The target is Rpo8, a subunit of the DNA-directed RNA polymerase of Thermoprotei archaea. The site spans strands, loops and a short helical stretch, and the binder is an antibody Fv.

Target sequence: MSIKVGPNNVVYEGVVKNVEKSLIPQVLIVTVESPDIKTTFDIHKMLKNFEVNDRVRITISKVRPNFKEGVDLVMKGYIVSKKVGEGIYKLIISLWGFLLIVESKSDAIYNLFDYMDEIYFKVEVI

Starting binder: VH: EVQLVESGGVLVKPGGSLKLSCAASGFISSMDIESWVRQTPEKRLEWVATINYKGSTPYYTDDVKGRFTVSRDNARNNLFLQMSHLRSEDTGIYYCSRMVFVENKYFWGRGTTLTVSS VL: DIQMTQSPTSLSVSVGETVTITCRISENIGLLLAWYQQKEGKSPQLLVYAMFILADGVPSRFSGSGSGTQYSLKINSLQSEDFGNYYCQHLLISPWTFGGGTKVEIK

The predicted pose of the binder on its target:
Amino acid sequence: MSIKVGPNNVVYEGVVKNVEKSLIPQVLIVTVESPDIKTTFDIHKMLKNFEVNDRVRITISKVRPNFKEGVDLVMKGYIVSKKVGEGIYKLIISLWGFLLIVESKSDAIYNLFDYMDEIYFKVEVI
Amino acid sequence: EVQLVESGGVLVKPGGSLKLSCAASGFISSMDIESWVRQTPEKRLEWVATINYKGSTPYYTDDVKGRFTVSRDNARNNLFLQMSHLRSEDTGIYYCSRMVFVENKYFWGRGTTLTVSS
Amino acid sequence: DIQMTQSPTSLSVSVGETVTITCRISENIGLLLAWYQQKEGKSPQLLVYAMFILADGVPSRFSGSGSGTQYSLKINSLQSEDFGNYYCQHLLISPWTFGGGTKVEIK
Repeated sequence: MSIKVGPNNVVYEGVVKNVEKSLIPQVLIVTVESPDIKTTFDIHKMLKNFEVNDRVRITISKVRPNFKEGVDLVMKGYIVSKKVGEGIYKLIISLWGFLLIVESKSDAIYNLFDYMDEIYFKVEVI
Repeated sequence: EVQLVESGGVLVKPGGSLKLSCAASGFISSMDIESWVRQTPEKRLEWVATINYKGSTPYYTDDVKGRFTVSRDNARNNLFLQMSHLRSEDTGIYYCSRMVFVENKYFWGRGTTLTVSS
Repeated sequence: DIQMTQSPTSLSVSVGETVTITCRISENIGLLLAWYQQKEGKSPQLLVYAMFILADGVPSRFSGSGSGTQYSLKINSLQSEDFGNYYCQHLLISPWTFGGGTKVEIK
């Protein structure tokens, strides 16, 4: 799977590898695995639009993407932390207060976004 | 233009039943959630019920479980609150609200007044 | 249930004063706290979300802060349009509880 990097967005595909109950009731931890990219996020279970083993397309964008109303998960958020360690480029994003963590072996996603950038996170089942 | 408009609030005797409606218009929405929130005569805000956009996952405050049902009609973009076994403590202004995650906005309607009194 | 204690219950203040409203919560809710303003005869309006982010159109004299179990809303140099009721709400899980409210009124 290839990552597509534009001036305002990044788009990549992955597989929903895990959907686990967190220690917080009603809150799920979702893991999406892509080549060289691991995407982990918290969501309230009432917002989940996918199942384990679904293929998904993830968009992280500075500009609101097109989406299917009532079908695609789209949330606005902010870059709250950027970290580099052990060859991994890590973005930590707050989605209205829940966490999204994007871990990549490439700096392409990391370099596109700056601390406190306003972004949109879209999950589309393909 | 975005609007939420509640209706159906009236005077009802204790033990009675009532259905509140909330009509929504002008929204561009992904996976919003909608809630009923009531304001008591003492001006306290109390969360009552919440439901996801698909209408499949409702939550209720303990006080109303078994008496109230929240539901949606997605085709008409309406939210409902079916209430039964009403008590004087249910008296208040009932607001619908909508959390729009694609915009990080909460919208509130103007409210509809329910009075439960003999 | 997650309990919310909001203080003070009321404030009598003059234009230009600085106001701090506190919401203490029984459990750590992280960033999942919102503040609302309600003017007389109107519905509540979102003021601050994610603990410290101002909703669109909210003046910079408002700020939110907090850590652990204590959260605050600050109004620097209060203006005449800021009088009204203020409420905190946690948004972590149901029940999505509100604080008891704070009435801010002109002295």

Binder residues are always labelled heavy or light and numbered sequentially along each chain; unlabelled residues belong to the target. All structures and outcomes here are computed predictions, untested by experiment.

## Candidate 1

Q: Light Ala50 grazes Trp96 and Gly97. Is light A50K predicted to improve on the starting design, the current lead?

A: No, it is a large step backward. The lysine meets Trp96, but heavy Met99 and light Leu91 lose that ring, suggesting that a long, charged side chain disrupts the packing.

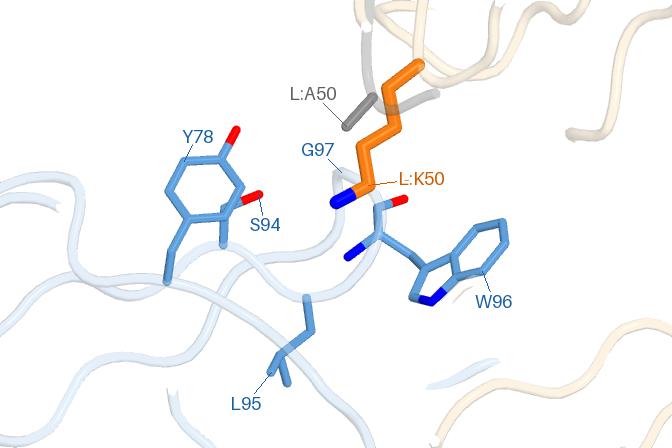
Light A50K near Trp96 and Gly97, with the old side chain gray, the new one orange and target residues blue. Dashes in these pictures mark polar contacts in a single prediction; some don't hold up in repeat predictions, and the text doesn't count them.

## Candidate 2

Q: Heavy Ile28 rests on Phe67, and light Leu32 on Gly97 and Phe98. Can heavy I28V with light L32W be made without losing predicted binding?

A: No, binding likely drops. The valine shifts to Glu69. The tryptophan contacts Trp96 and Phe98 and hydrogen-bonds to the Trp96 backbone, but light Leu91 loses Trp96. Either mutation could be responsible.

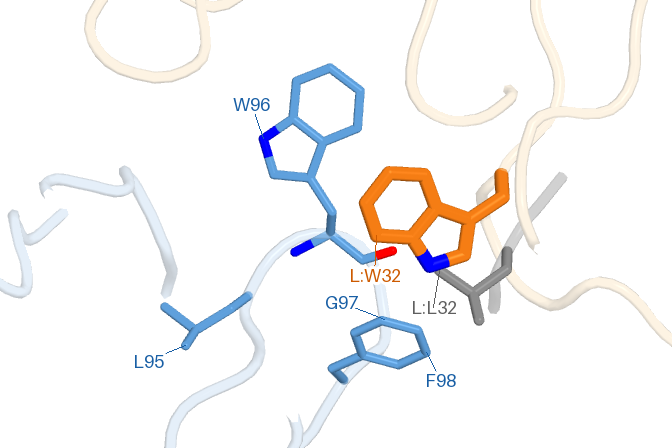
Light L32W beside Trp96, Gly97 and Phe98.

## Candidate 3

Q: Can heavy I28T, replacing the isoleucine against Phe67, be regarded as beneficial?

A: No, it is predicted to be detrimental. Threonine, like valine, moves to Glu69, and heavy Asn52 loses its hydrogen bond to the Met46 backbone. The larger hydrophobic side chain probably covers Phe67 better.

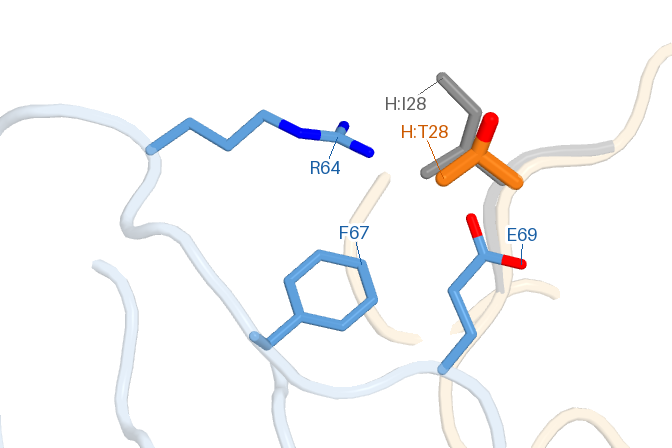
Heavy I28T near Phe67 and Glu69.

## Candidate 4

Q: Heavy Met31 touches Leu47, Asn49, Gly70 and Leu73, heavy Thr57 touches Met46, and the light Ser94 backbone bonds to Gln26. How should heavy M31N, heavy T57N and light S94A together rank?

A: Below the current lead in predicted binding. The latter two keep their contacts. Heavy Asn31 retains Leu73 and bonds to the Val74 backbone, while heavy Ser30 loses its bonds to Gly70 and Val74, perhaps a poor exchange.

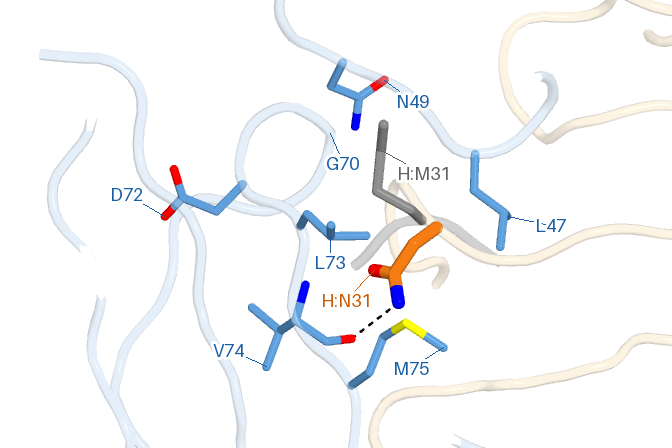
Heavy M31N near Leu47, Leu73 and Val74.

## Candidate 5

Q: Heavy Val102 nestles among Arg64, Phe67, Val74 and Tyr120. After heavy V102R, is modelled binding more or less avid?

A: Far less avid, it seems. The arginine gives up Tyr120 and brings positive charge close to Arg64, so repulsion is a likely cause. Heavy Ser30 also loses its hydrogen bonds.

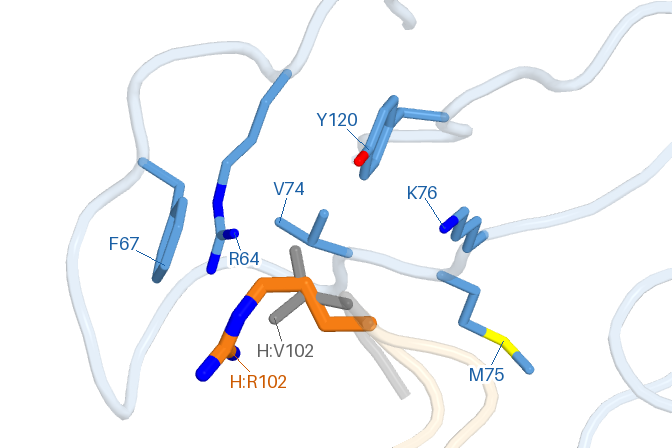
Heavy V102R among Arg64, Phe67, Val74 and Tyr120.

## Candidate 6

Q: Heavy Tyr53 lies against Gly70, and heavy Tyr59 against Gln26, His44 and Met46. Would heavy Y53R with heavy Y59F be a gain or a loss?

A: A predicted loss. The phenylalanine keeps its neighbours and adds Lys45, whereas the arginine hardly reaches Gly70. That loosening may be the cost, though neither mutation is tried alone.

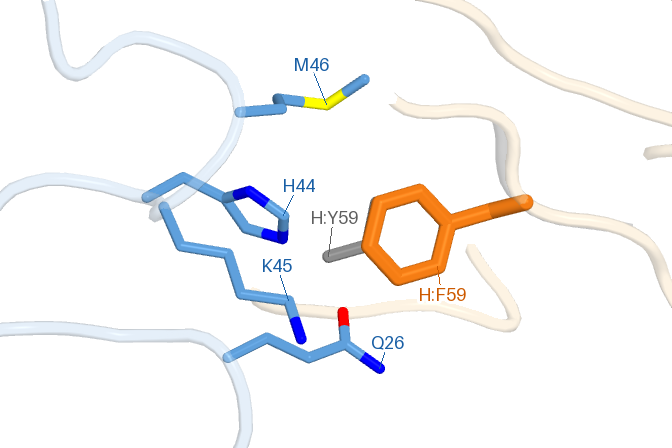
Heavy Y59F beside Gln26, His44, Lys45 and Met46.

## Candidate 7

Q: Light Leu31 sits on Gly97, and heavy Tyr59 covers Gln26, His44 and Met46. Is heavy Y59R with light L31M a predicted improvement?

A: No, it is far worse. The arginine keeps only Met46 and approaches positively charged Lys45, while the methionine merely brushes Ser94 and Gly97. Repulsion and lost packing may both contribute.

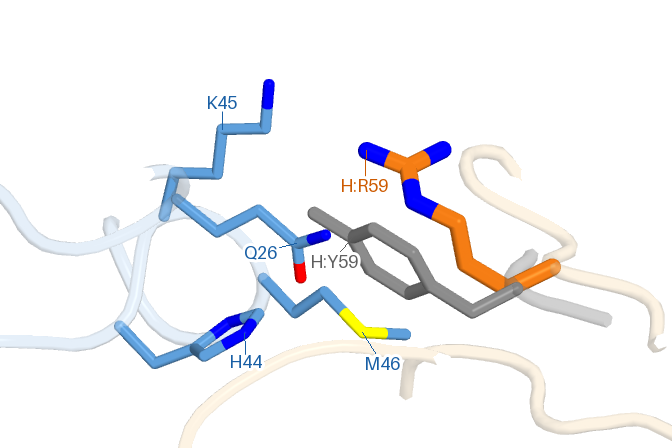
Heavy Y59R near Lys45 and Met46.

## Candidate 8

Q: Heavy Met99 touches Trp96, heavy Val102 occupies the patch around Val74, and light Gly30 has no stable contact. Can heavy M99I, heavy V102I and light G30K be made without losing binding?

A: Yes, predicted binding holds about steady. Both isoleucines preserve the old contacts, as suits conservative hydrophobic swaps. The lysine reaches Ile24, while light Leu32 loses Gly97. Opposing effects could be cancelling.

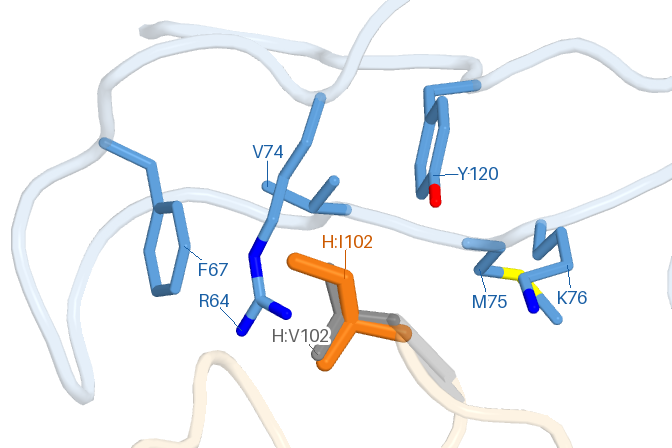
Heavy V102I among Arg64, Phe67, Val74 and Tyr120.

## Candidate 9

Q: Heavy Ser29 skims Phe67, Glu69 and Gly70. Is heavy S29Y beneficial?

A: No, it is predicted to be strongly detrimental. The ring settles on Glu69 and Gly70, but heavy Ser30 loses its bonds to the Gly70 and Val74 backbones. In this setting, the added bulk may displace the loop.

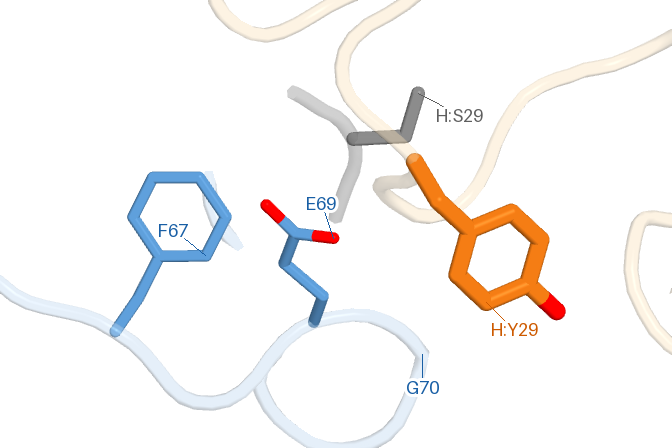
Heavy S29Y near Phe67, Glu69 and Gly70.

## Candidate 10

Q: Light Leu92 has only glancing contact with His44 and Phe98. Where should light L92H rank?

A: Below the current lead, by prediction. The histidine lies against Ile24, possibly an awkward place for a polar ring, although the contacts offer no clear explanation.

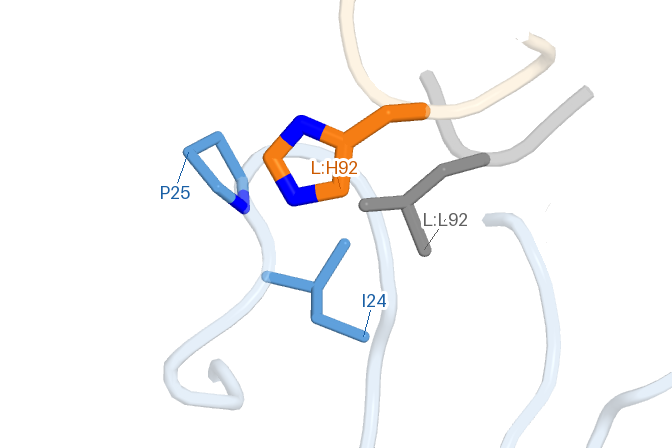
Light L92H near Ile24 and Pro25.

## Candidate 11

Q: Heavy Asn104 touches Lys76 and Trp96, heavy Tyr106 grazes Trp96, and light Leu91 presses against it. After heavy N104G, heavy Y106E and light L91M, is modelled binding more or less avid?

A: More avid, and this becomes the current lead. The methionine keeps Trp96, while the glycine and glutamate make little contact. The backbones of heavy Phe101 and heavy Glu103 gain hydrogen bonds to Trp96 and Lys76, respectively. Glycine may let CDR-H3 settle closer, but the credit cannot be divided.

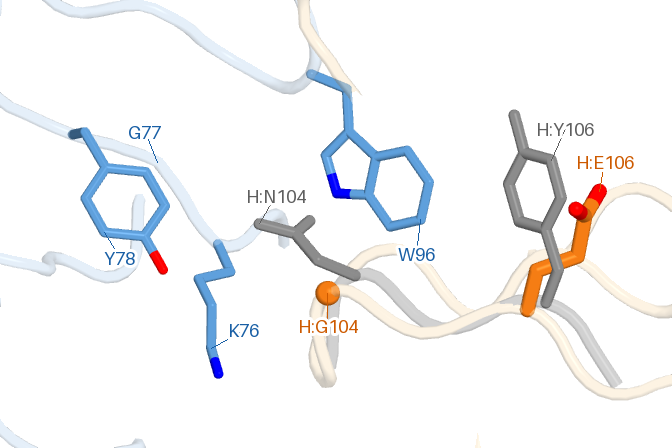
Heavy N104G and Y106E near Lys76 and Trp96.

## Candidate 12

Q: Heavy Met99 still leans on Trp96. Would heavy M99I alone be a gain or a loss?

A: A predicted gain, and it is carried forward. Isoleucine keeps Trp96, and heavy Ser30 loses Phe67, so the contacts do not explain the benefit. A stiffer, branched side chain may suit the ring, an effect perhaps masked in candidate 8.

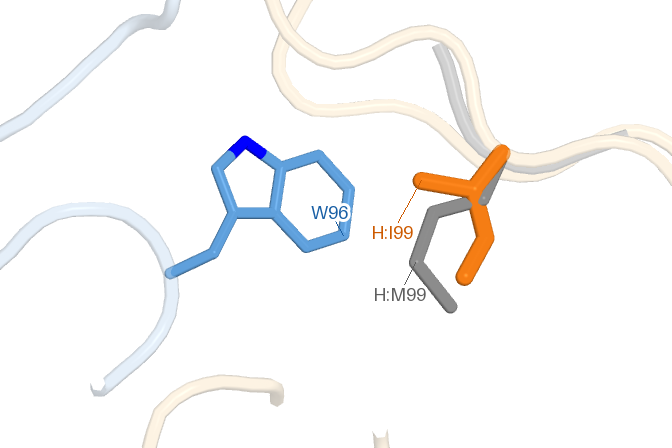
Heavy M99I against Trp96.

## Candidate 13

Q: Heavy Ser29 now shares a backbone hydrogen bond with Gly70, and light Leu92 contacts Trp96 and Phe98. Is heavy S29Y with light L92T predicted to improve on the current lead?

A: No, it is roughly equal, and neither mutation is kept. The tyrosine covers Glu69 and Gly70, and the threonine moves to Ile24. The threonine or the altered background may offset the tyrosine's earlier penalty.

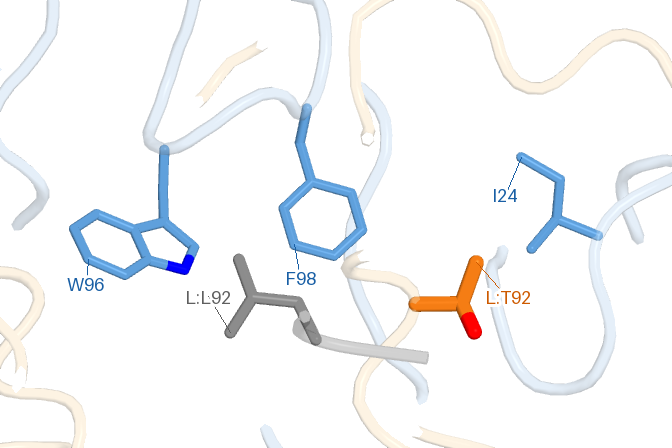
Light L92T near Ile24, Trp96 and Phe98.

## Candidate 14

Q: Heavy Met31 rests on Leu47 and Leu73, and light Leu92 on Trp96 and Phe98. Can heavy M31N with light L92P be made without losing binding?

A: Yes, predicted binding improves, and both join the current lead. The asparagine keeps Leu73 and hydrogen-bonds to the Asp72 and Val74 backbones, while heavy Ser29 and heavy Ser30 gain bonds to Glu69. The proline meets Ile24. This polar network may help, but heavy M31N also appears in the weaker candidate 4, so context seems to matter.

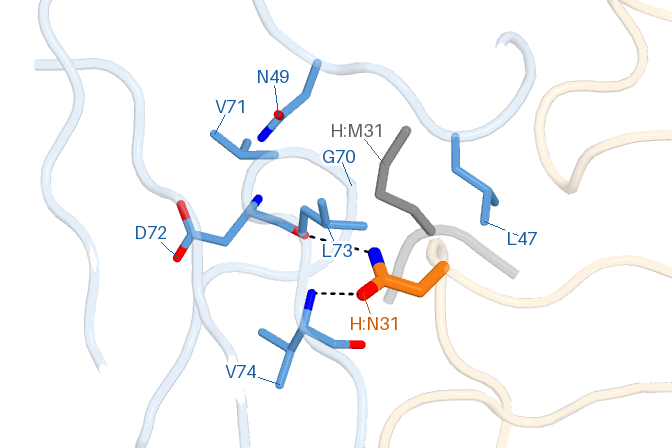
Heavy M31N beside Asp72, Leu73 and Val74.

## Candidate 15

Q: Light Pro92 sits against Ile24. Is light P92F beneficial?

A: No, it is predicted to be detrimental. Phenylalanine reaches Trp96 and Phe98, and its backbone bonds to His44, yet heavy Ser29 and heavy Ser30 lose their bonds to Glu69. A compact residue may better preserve the overall fit.

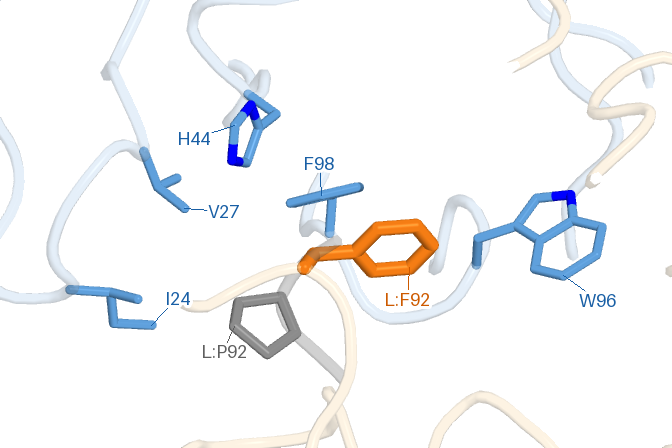
Light P92F among Ile24, His44, Trp96 and Phe98.

## Candidate 16

Q: Heavy Asn31 bonds to the Asp72 and Val74 backbones, and heavy Glu106 now touches Trp96. How should the reversions heavy N31M and heavy E106Y together rank?

A: Below the current lead in predicted binding. Methionine regains Leu47 but cannot make those side-chain hydrogen bonds, and tyrosine only brushes Trp96. At least one of the replaced residues appears to be useful.

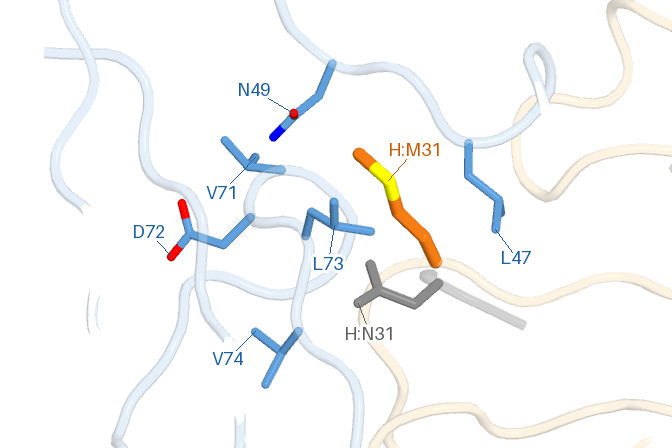
Heavy N31M near Leu47, Asp72, Leu73 and Val74.

## Candidate 17

Q: Light Ile53 contacts Tyr78, and light Pro92 contacts Ile24. After light I53L with light P92R, is modelled binding more or less avid?

A: Much less avid, it seems. Both contacts persist and the leucine adds Met116, so lost packing is no explanation. A long, charged arginine beside hydrophobic Ile24 is a plausible but unisolated cause.

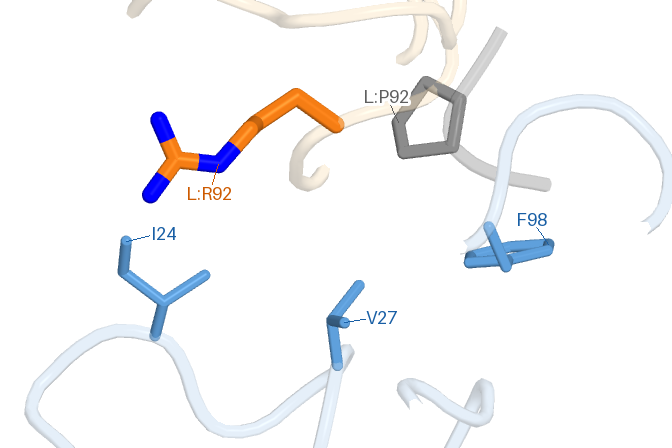
Light P92R near Ile24, Val27 and Phe98.

## What the target wants

The best design is candidate 14, which carries heavy M31N, M99I, N104G and Y106E with light L91M and L92P. It is predicted to bind far better than the start, and its modelled interface is a confident one.

Final binder: VH: EVQLVESGGVLVKPGGSLKLSCAASGFISSNDIESWVRQTPEKRLEWVATINYKGSTPYYTDDVKGRFTVSRDNARNNLFLQMSHLRSEDTGIYYCSRIVFVEGKEFWGRGTTLTVSS VL: DIQMTQSPTSLSVSVGETVTITCRISENIGLLLAWYQQKEGKSPQLLVYAMFILADGVPSRFSGSGSGTQYSLKINSLQSEDFGNYYCQHMPISPWTFGGGTKVEIK

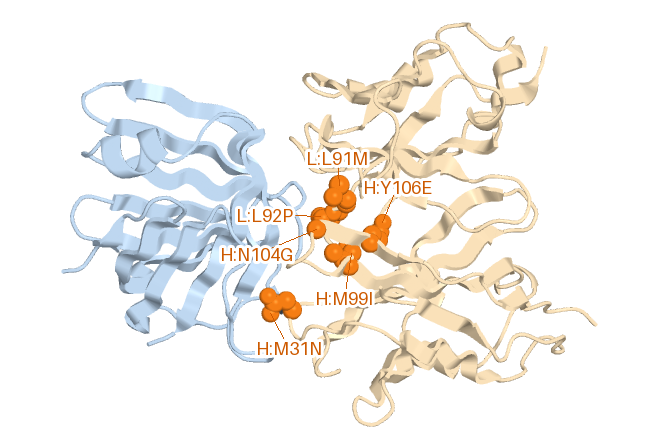
The final complex, with the target pale blue, the binder pale orange and side chains that differ from the start as orange spheres.

The predictions favor largely hydrophobic packing around Trp96, supplied by heavy Ile99, heavy Phe101, light Tyr49 and light Met91. Met46 is cradled by heavy Ile33, heavy Thr50, heavy Asn52, heavy Thr57 and heavy Tyr59, where an aromatic ring also covers His44 and Lys45. Heavy position 102 suits a branched hydrophobic residue against Phe67, Val74 and Tyr120, next to the salt bridge from heavy Glu103 to Arg64.

Along the stretch from Glu69 to Val74, the predictions favor small hydrogen-bonding side chains at heavy positions 29 to 31, though the asparagine's own contribution is never isolated. At light position 92, proline beside Ile24 fares best.

The predictions disfavor positive charge facing Arg64 or Lys45, lysine at light position 50, and a ring or arginine at light position 92. They also caution against shrinking heavy Ile28 or enlarging heavy Ser29. A new contact may not pay off if it costs hydrogen bonds or packing elsewhere.